# Mutations in a minibinder against a Bacillales ATP-binding domain-containing protein

The target was an ATP-binding domain-containing protein from Bacillales, or possibly one domain of it.

Target sequence: MRYEFEEIKKMIYGFLKSEFHSLGIICKTQVQAREVNQTIKNLSKDVYLLSFDSEEYHEGIIITSTHMAKGLEFDQVIVPFVDEPTYHTELDKSLLYIACTRAMHKFDLLYSGDRTLLLRSE

Starting binder sequence: MARRRSSESELQRELERALREARELVEKYGKLGALAILFRRYSVVLPENYIVLSFKSNRNAGIAAAAYLEVIVKENVTEEEFLEALRR

Co-folded model of the target and the binder:
Amino acid sequence: MRYEFEEIKKMIYGFLKSEFHSLGIICKTQVQAREVNQTIKNLSKDVYLLSFDSEEYHEGIIITSTHMAKGLEFDQVIVPFVDEPTYHTELDKSLLYIACTRAMHKFDLLYSGDRTLLLRSE
Amino acid sequence: MARRRSSESELQRELERALREARELVEKYGKLGALAILFRRYSVVLPENYIVLSFKSNRNAGIAAAAYLEVIVKENVTEEEFLEALRR
Repeated sequence: MRYEFEEIKKMIYGFLKSEFHSLGIICKTQVQAREVNQTIKNLSKDVYLLSFDSEEYHEGIIITSTHMAKGLEFDQVIVPFVDEPTYHTELDKSLLYIACTRAMHKFDLLYSGDRTLLLRSE
Repeated sequence: MARRRSSESELQRELERALREARELVEKYGKLGALAILFRRYSVVLPENYIVLSFKSNRNAGIAAAAYLEVIVKENVTEEEFLEALRR
């Protein structure tokens, strides 16, 4: 179940109340970006999926993948789905660095969508 | 609209320096010591809950986050270890 989507919604509402003008939600893949977009696209008129087929840049909330976000910057960045199945190779770790360096003022990193994950003894 | 960053090569240079410094801190102080020093160096606003790690800075928040990620990922820092470093 996607507990991370509830946290993303809260962060979007916080962004909308803030003085920030740009929010990047940067996923590892375009598939994940589409999932986020489908879930949150109706929260604001300013939610845009930036994909391989769309090259327009918009003010507001941009949902995209790391490769598409390179060379851009945002006031705030959210990186969701940070878990071992998603980010486990050295290349995946490099993708995290690219994603976080898009953030100028605020960067939020979300663990996987299971809240009990933080309470597990590993 | 997302803003084009003025210089990607300049950002890459800053990133590489921050990553190198983070690795040197690990060598000298260990992973928890390195994290504690990075928390003081980059003026990071610490998260209030376990699900979200939030980095906020008067400077580039992404560079600060990258230094933490270099330690966390490369040293296989657990969440418990990360939270312990926050308490230092």

All structures and effects reported here were predicted with a structural model and, though plausible, have not been checked by experiment.

## Glu8Met and Leu69Lys

Together, Glu8Met and Leu69Lys were predicted to weaken binding greatly relative to the starting design, which served as the reference. Binder Glu8 had formed a salt bridge with target Arg102, and binder Leu69, in helix 3, had rested against target Leu96, Tyr97 and Leu109. The mutant could not be placed reliably on the target. Losing a charge pair and putting lysine into a hydrophobic patch could both have contributed.

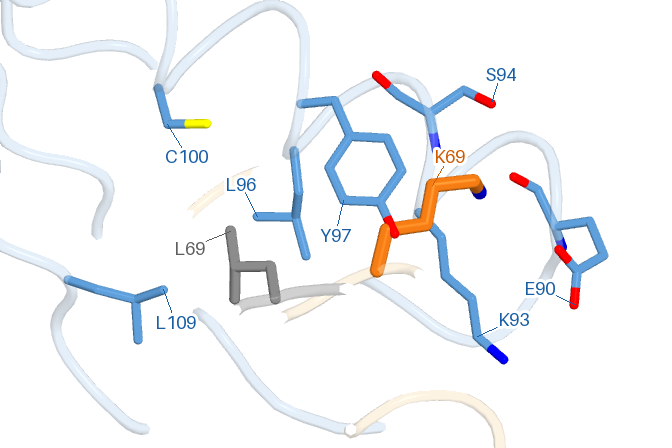
Leu69Lys laid onto the reference pose, with the old side chain gray, the new one orange and target residues, including Leu96, Tyr97 and Leu109, blue. Here and below, any dashes link polar atoms that lie close in one sampled model; the discussion ignores those that don't recur across predictions.

## Leu53Gly and Glu70Gly

Computed binding went down sharply with Leu53Gly and Glu70Gly, and no dependable complex emerged. In binder strand 2, Leu53 had paired its backbone with target Leu109 and leaned on target Tyr111, while binder Glu70 had hydrogen-bonded to target Tyr97. Glycine removed both side chains and may also have loosened the strand and helix that carried them.

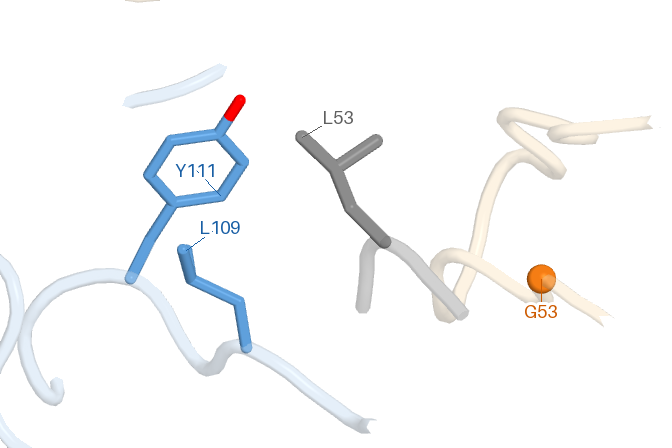
Leu53Gly laid onto the reference pose, beside target Leu109 and Tyr111.

## Ile51Thr

Ile51Thr left predicted binding essentially unchanged and was not kept. This binder loop position retained its backbone hydrogen bond with target Tyr111, against which the threonine also packed. Both side chains branch at the beta carbon, which may explain the tolerance.

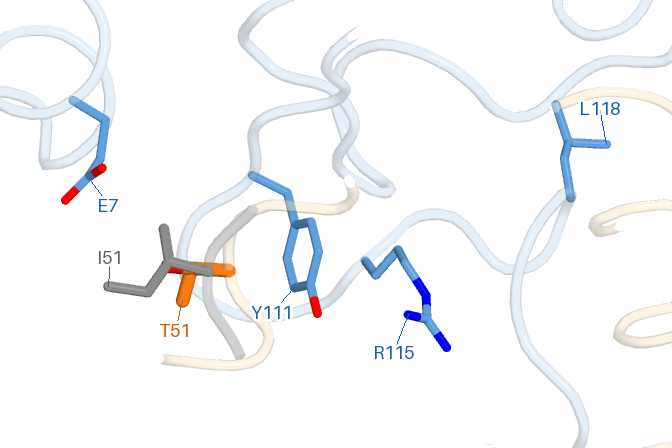
Ile51Thr near target Glu7, Tyr111, Arg115 and Leu118.

## Arg5Gln and Leu53Pro

The mutant carrying Arg5Gln and Leu53Pro was a poorer predicted binder, with an uncertain position on the target. Binder Arg5 had bonded to the backbone of target Gly71 and formed a salt bridge with target Glu73, despite lying near the target's positive Arg102. Glutamine has no charge for that bridge, and proline lacks the amide hydrogen used in strand pairing, so either could have been responsible.

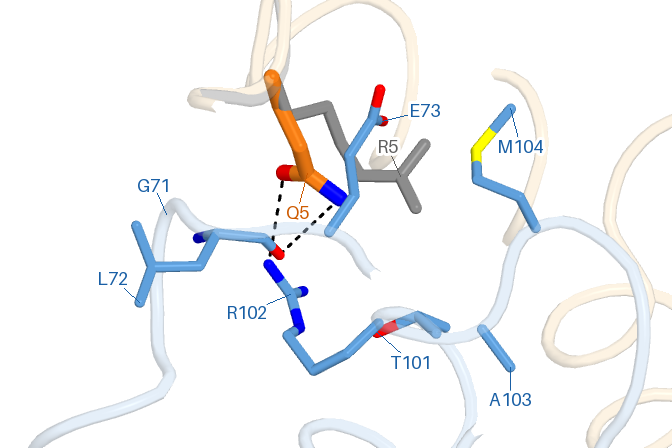
Arg5Gln with target residues including Gly71, Glu73 and Arg102.

## Glu70Gly

On its own, Glu70Gly was predicted to weaken binding severely. Binder Glu70 had made hydrogen bonds from helix 3 to target Tyr97, and without it the model found no convincing arrangement. The cause may have been the missing carboxylate, glycine's poor support for a helix, or both.

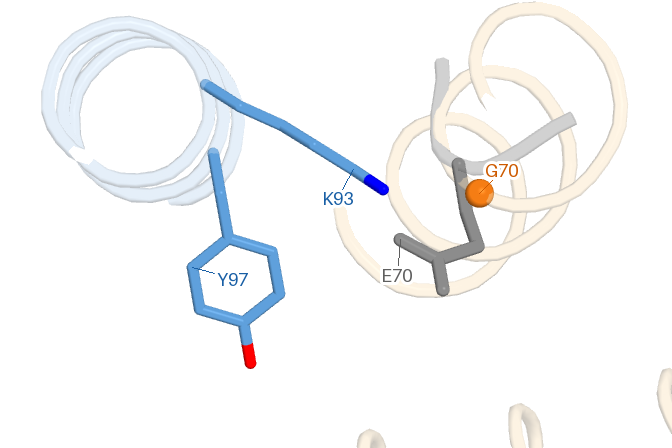
Glu70Gly beside target Lys93 and Tyr97.

## Arg3Gln and Leu19Tyr

With Arg3Gln and Leu19Tyr, computed binding went down and the binding mode became unclear. Binder Arg3 had paired its backbone with target Glu73 and its charge with target Asp75, while binder Leu19 had contacted target Tyr97 from helix 1. Glutamine could not keep the salt bridge, and the larger tyrosine may have crowded the interface, but the effects were not separated.

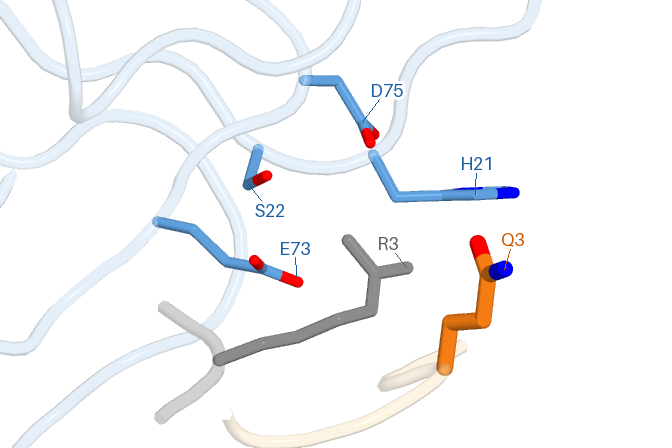
Arg3Gln laid onto the reference pose, near target His21, Ser22, Glu73 and Asp75.

## Glu8Arg and Ile51Thr

Combining Glu8Arg with Ile51Thr gave a poorer predicted binder that could not be positioned with certainty. Because Ile51Thr alone had been neutral, Glu8Arg was the likelier cause. It replaced the acidic partner of target Arg102 with a positive side chain that would be expected to repel it.

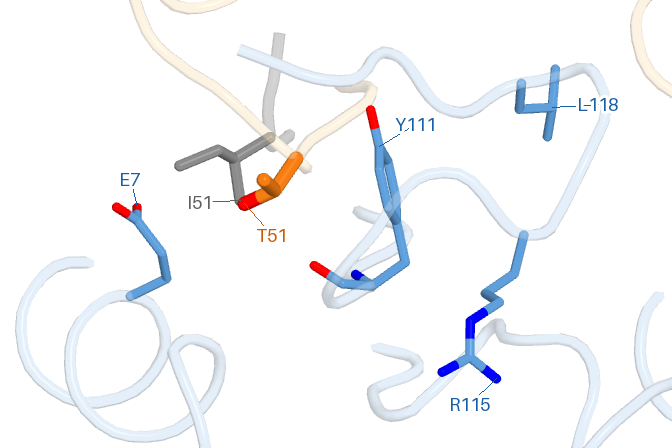
Ile51Thr in the double mutant, near target Glu7, Tyr111, Arg115 and Leu118.

## Lys56Ser

Lys56Ser was predicted to strengthen binding, and this mutant became the reference. The lysine, in binder strand 2, had only grazed target His105, and the serine made similarly faint contact with target His105 and Lys106. Elsewhere, binder Phe82 gained packing against target Leu119, and binder Glu70 lost its backbone hydrogen bond to target Tyr97. Removing a positive charge near target Lys106 may have helped, although the local contacts offered no clear explanation.

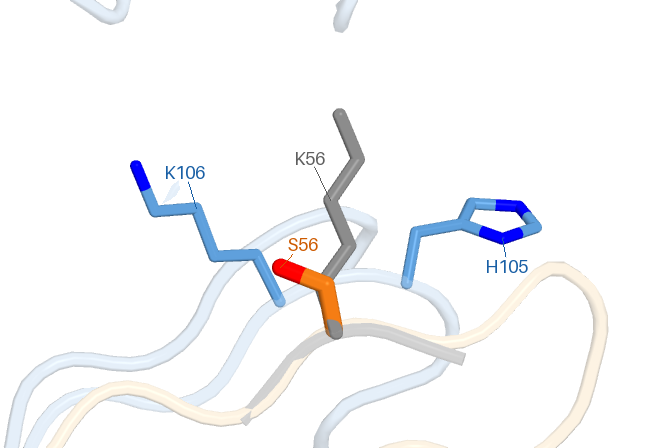
Lys56Ser beside target His105 and Lys106.

## Ile51Thr and Glu79Leu

Computed binding went up when Ile51Thr and Glu79Leu were added, and both joined Lys56Ser in the reference. Binder Thr51 gave up the isoleucine's packing against target Tyr3 and Glu7 but added a hydrogen bond to the backbone of target Tyr111. In helix 4, binder Leu79 kept a backbone bond with target Arg120 and gained hydrophobic contact with target Leu119. The earlier neutrality of Ile51Thr pointed toward Glu79Leu, though that comparison had used a different reference.

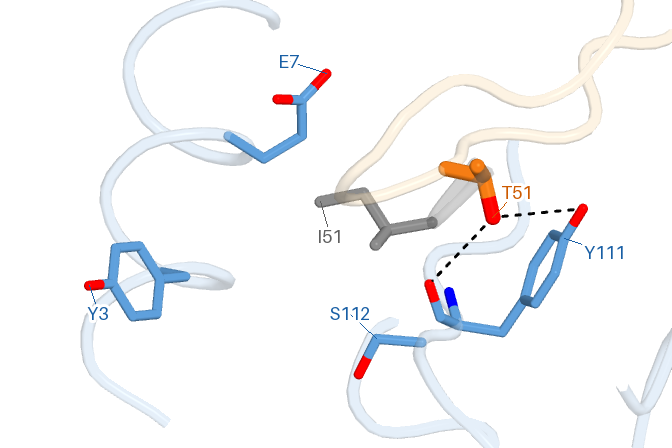
Ile51Thr among target Tyr3, Glu7, Tyr111 and Ser112.

## Arg17Glu and Val73Glu

Arg17Glu with Val73Glu was predicted to weaken binding. Binder position 17, in helix 1, made no lasting target contact in either form. Binder Glu73 lay against target Lys93, as the valine had, but brought a negative charge close to target Glu90. Binder Leu53 and Leu79 also lost their respective packing against target Tyr111 and Leu119. Repulsion in this pose may have contributed, as may an indirect effect of the charge reversal in helix 1.

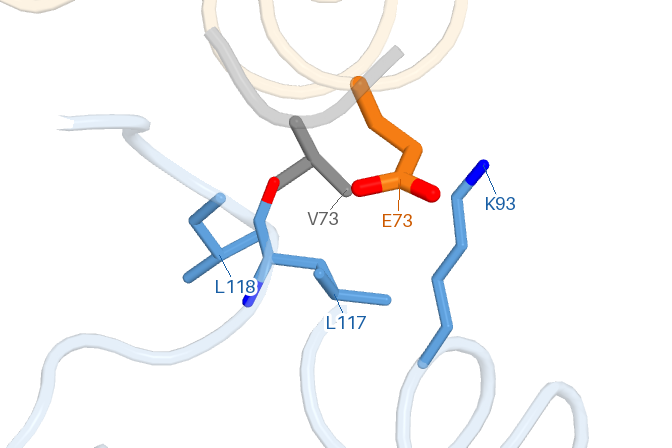
Val73Glu near target Lys93, Leu117 and Leu118.

## Tyr68Met

Tyr68Met produced a poorer predicted binder. Neither residue at this helix 3 position consistently touched the target, so direct contacts did not explain the result. Although some contacts appeared elsewhere, binder Leu53 lost packing with target Tyr111 and Leu119, and binder Leu69 with target Leu118. The tyrosine may have supported the binder's own fold.

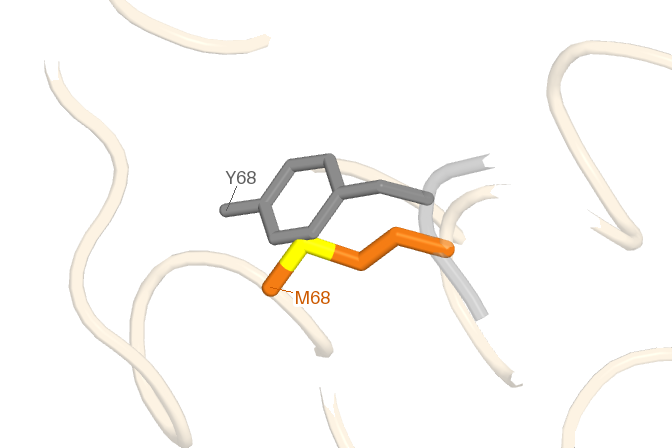
Tyr68Met, with no target residue close enough to be drawn.

## Ala61Val and Phe82Trp

Computed binding fell with Ala61Val and Phe82Trp. In helix 3, binder Val61 touched the whole target stretch from Ala103 to Phe107 but lacked the alanine's backbone hydrogen bond with target Met104. In helix 4, binder Trp82 lost the phenylalanine's contact with target Leu119, from which binder Leu79 also parted. Either larger side chain may have disturbed a close fit.

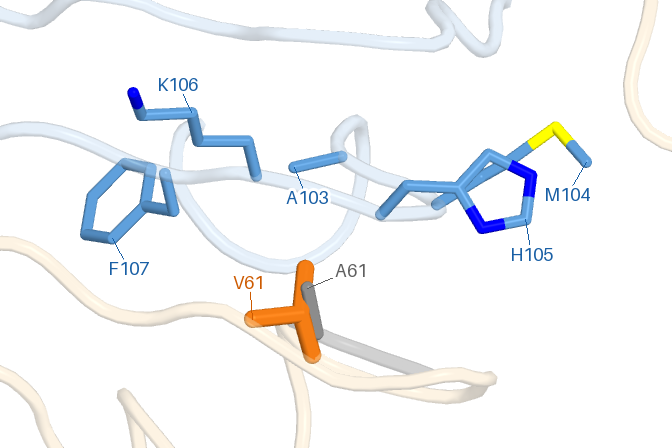
Ala61Val against target residues Ala103 through Phe107.

## Phe55Arg and Arg59Glu

The mutant with Phe55Arg and Arg59Glu was a much poorer predicted binder. Binder Phe55 had held target Phe107 through both backbone pairing and packing, whereas the arginine made no persistent contact. Binder loop position 59 only brushed target Met104 before and after. Loss of the aromatic anchor in strand 2 was therefore the more plausible cause, though it was not tested alone.

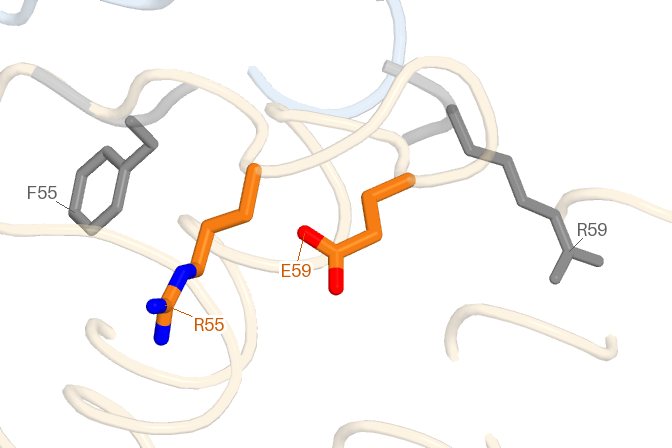
Phe55Arg and Arg59Glu, with the old binder laid onto the new pose and no target residue near enough to be drawn.

## Leu15Ile

Leu15Ile was predicted to weaken binding greatly, leaving no trustworthy model of the complex. Binder Leu15 had rested against target Thr101 from helix 1. Isoleucine is similarly hydrophobic but branches closer to the backbone, so the site may depend on side-chain shape. That contact alone did not explain so large an effect.

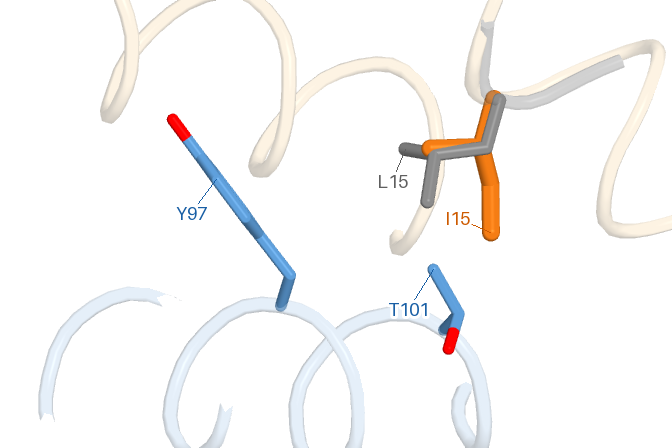
Leu15Ile beside target Tyr97 and Thr101.

## Thr51Phe and Asn60Tyr

With Thr51Phe and Asn60Tyr, both in binder loops, computed binding went down steeply. Binder Phe51 kept the backbone pairing and packing with target Tyr111 but lost the threonine's additional hydrogen bond. Binder Tyr60 gained a backbone bond with target Met104, which the asparagine had scarcely reached. Meanwhile, binder Leu53 lost packing with target Tyr111 and Leu119, suggesting that one or both bulky rings had shifted the interface.

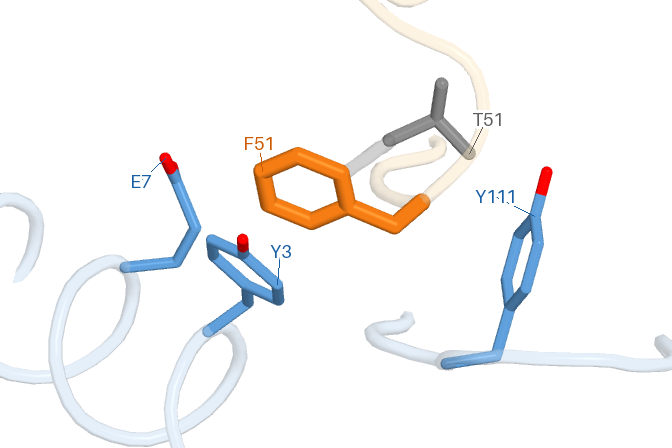
Thr51Phe near target Tyr3, Glu7 and Tyr111.

## Pro47Gly, Ala64His and Val73Glu

Pro47Gly, Ala64His and Val73Glu together were predicted to strengthen binding greatly, and all three entered the reference. Binder Gly47 lost the proline's faint contacts with target Tyr111 and Leu119, and binder position 64 made no stable target contact before or after. Binder Glu73 exchanged the valine's contact with target Lys93 for packing and a hydrogen bond with target Tyr111, while some packing against target Leu118 and Leu119 disappeared.

Val73Glu had earlier appeared in a poorer predicted binder, where it lay near target Glu90. Here its companion mutations may have let the carboxylate reach a more suitable partner, but none of the three could be credited individually.

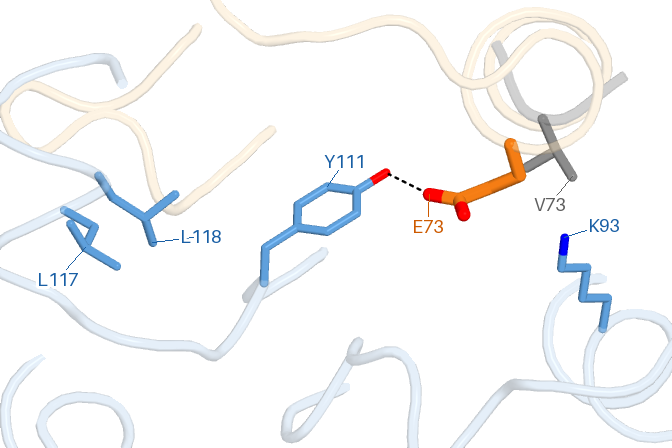
Val73Glu among target Lys93, Tyr111, Leu117 and Leu118.

## Tyr50Ser, Thr51Met and Ser57Ile

Introducing Tyr50Ser, Thr51Met and Ser57Ile gave a far poorer predicted binder with no well-defined placement. Binder Tyr50 had only skimmed target Leu118, but binder Thr51 had contacted target Tyr3, Tyr111 and Leu118, and binder Ser57 had made backbone hydrogen bonds with target His105. Larger side chains at both ends of strand 2 may have disrupted its alignment.

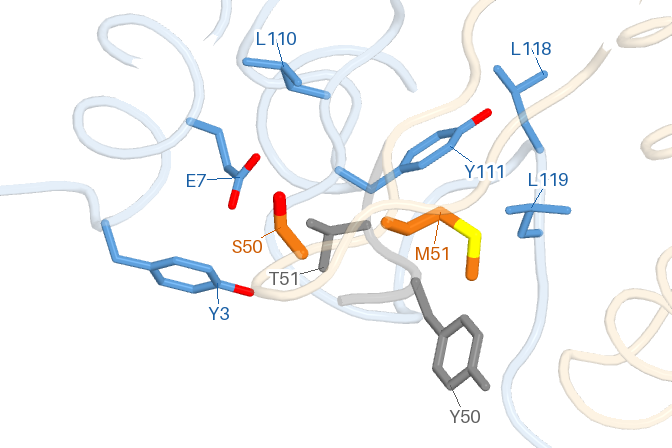
Thr51Met and Tyr50Ser with target residues including Tyr3, Tyr111 and Leu118.

## Glu8Arg and Leu53Glu

Computed binding dropped sharply with Glu8Arg and Leu53Glu, and the bound geometry was unresolved. Binder Glu8 had bonded to the backbone of target Gly71 and formed a salt bridge with target Arg102, while binder Leu53 had engaged target Leu109 and Tyr111. Reversing one charge and adding another at a hydrophobic contact probably both carried a cost.

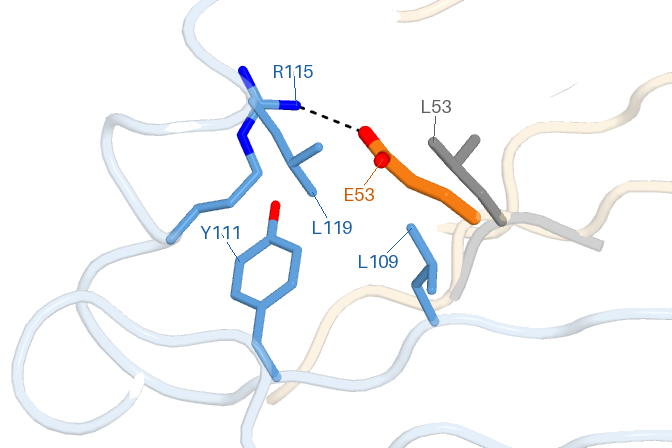
Leu53Glu near target Leu109, Tyr111, Arg115 and Leu119.

## The resulting design

The best design carried Pro47Gly, Ile51Thr, Lys56Ser, Ala64His, Val73Glu and Glu79Leu, and was a far better predicted binder than the starting design.

Final sequence: MARRRSSESELQRELERALREARELVEKYGKLGALAILFRRYSVVLGENYTVLSFSSNRNAGIHAAAYLEVIEKENVTLEEFLEALRR

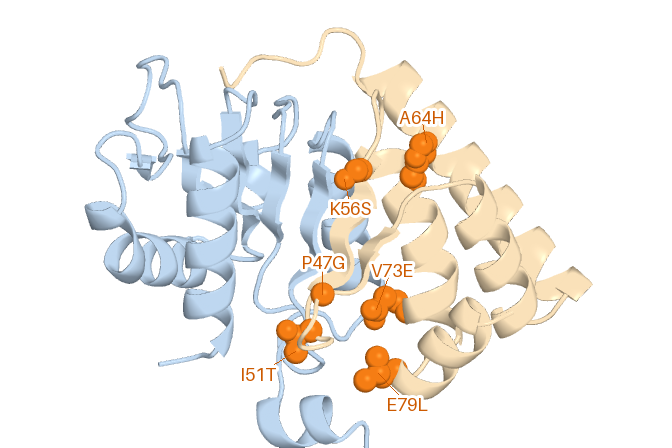
The final complex, with the target pale blue, the binder pale orange and side chains that differ from the start as orange spheres.

## What the predictions favored

The predictions favored a binder strand and adjoining loop paired with the target backbone, with binder Thr51, Leu53 and Phe55 meeting target Tyr111, Leu109 and Phe107, respectively. The best designs kept hydrophobic Leu53 and aromatic Phe55, while position 51 accepted isoleucine or threonine.

In the helices, binder Leu15, Leu19 and Leu69 covered the surface around target Tyr97 and Thr101, and binder Glu70 hydrogen-bonded to that tyrosine. Single mutations gave the clearest support for keeping binder Leu15, Glu70 and, despite its lack of steady contact, Tyr68, and for choosing serine over lysine at position 56. Near the binder's amino terminus, the favored pattern was acidic Glu8 facing target Arg102, with basic Arg3 and Arg5 facing target Glu73. Glutamate at binder position 73 was favored only alongside Gly47 and His64, where it reached target Tyr111.

The predictions argued against glycine at binder position 70 and, less directly because the mutations came in combinations, against positive charge at 8, glycine or proline at 53, charged residues at 53, 55 or 69, and added bulk at 51 or 61.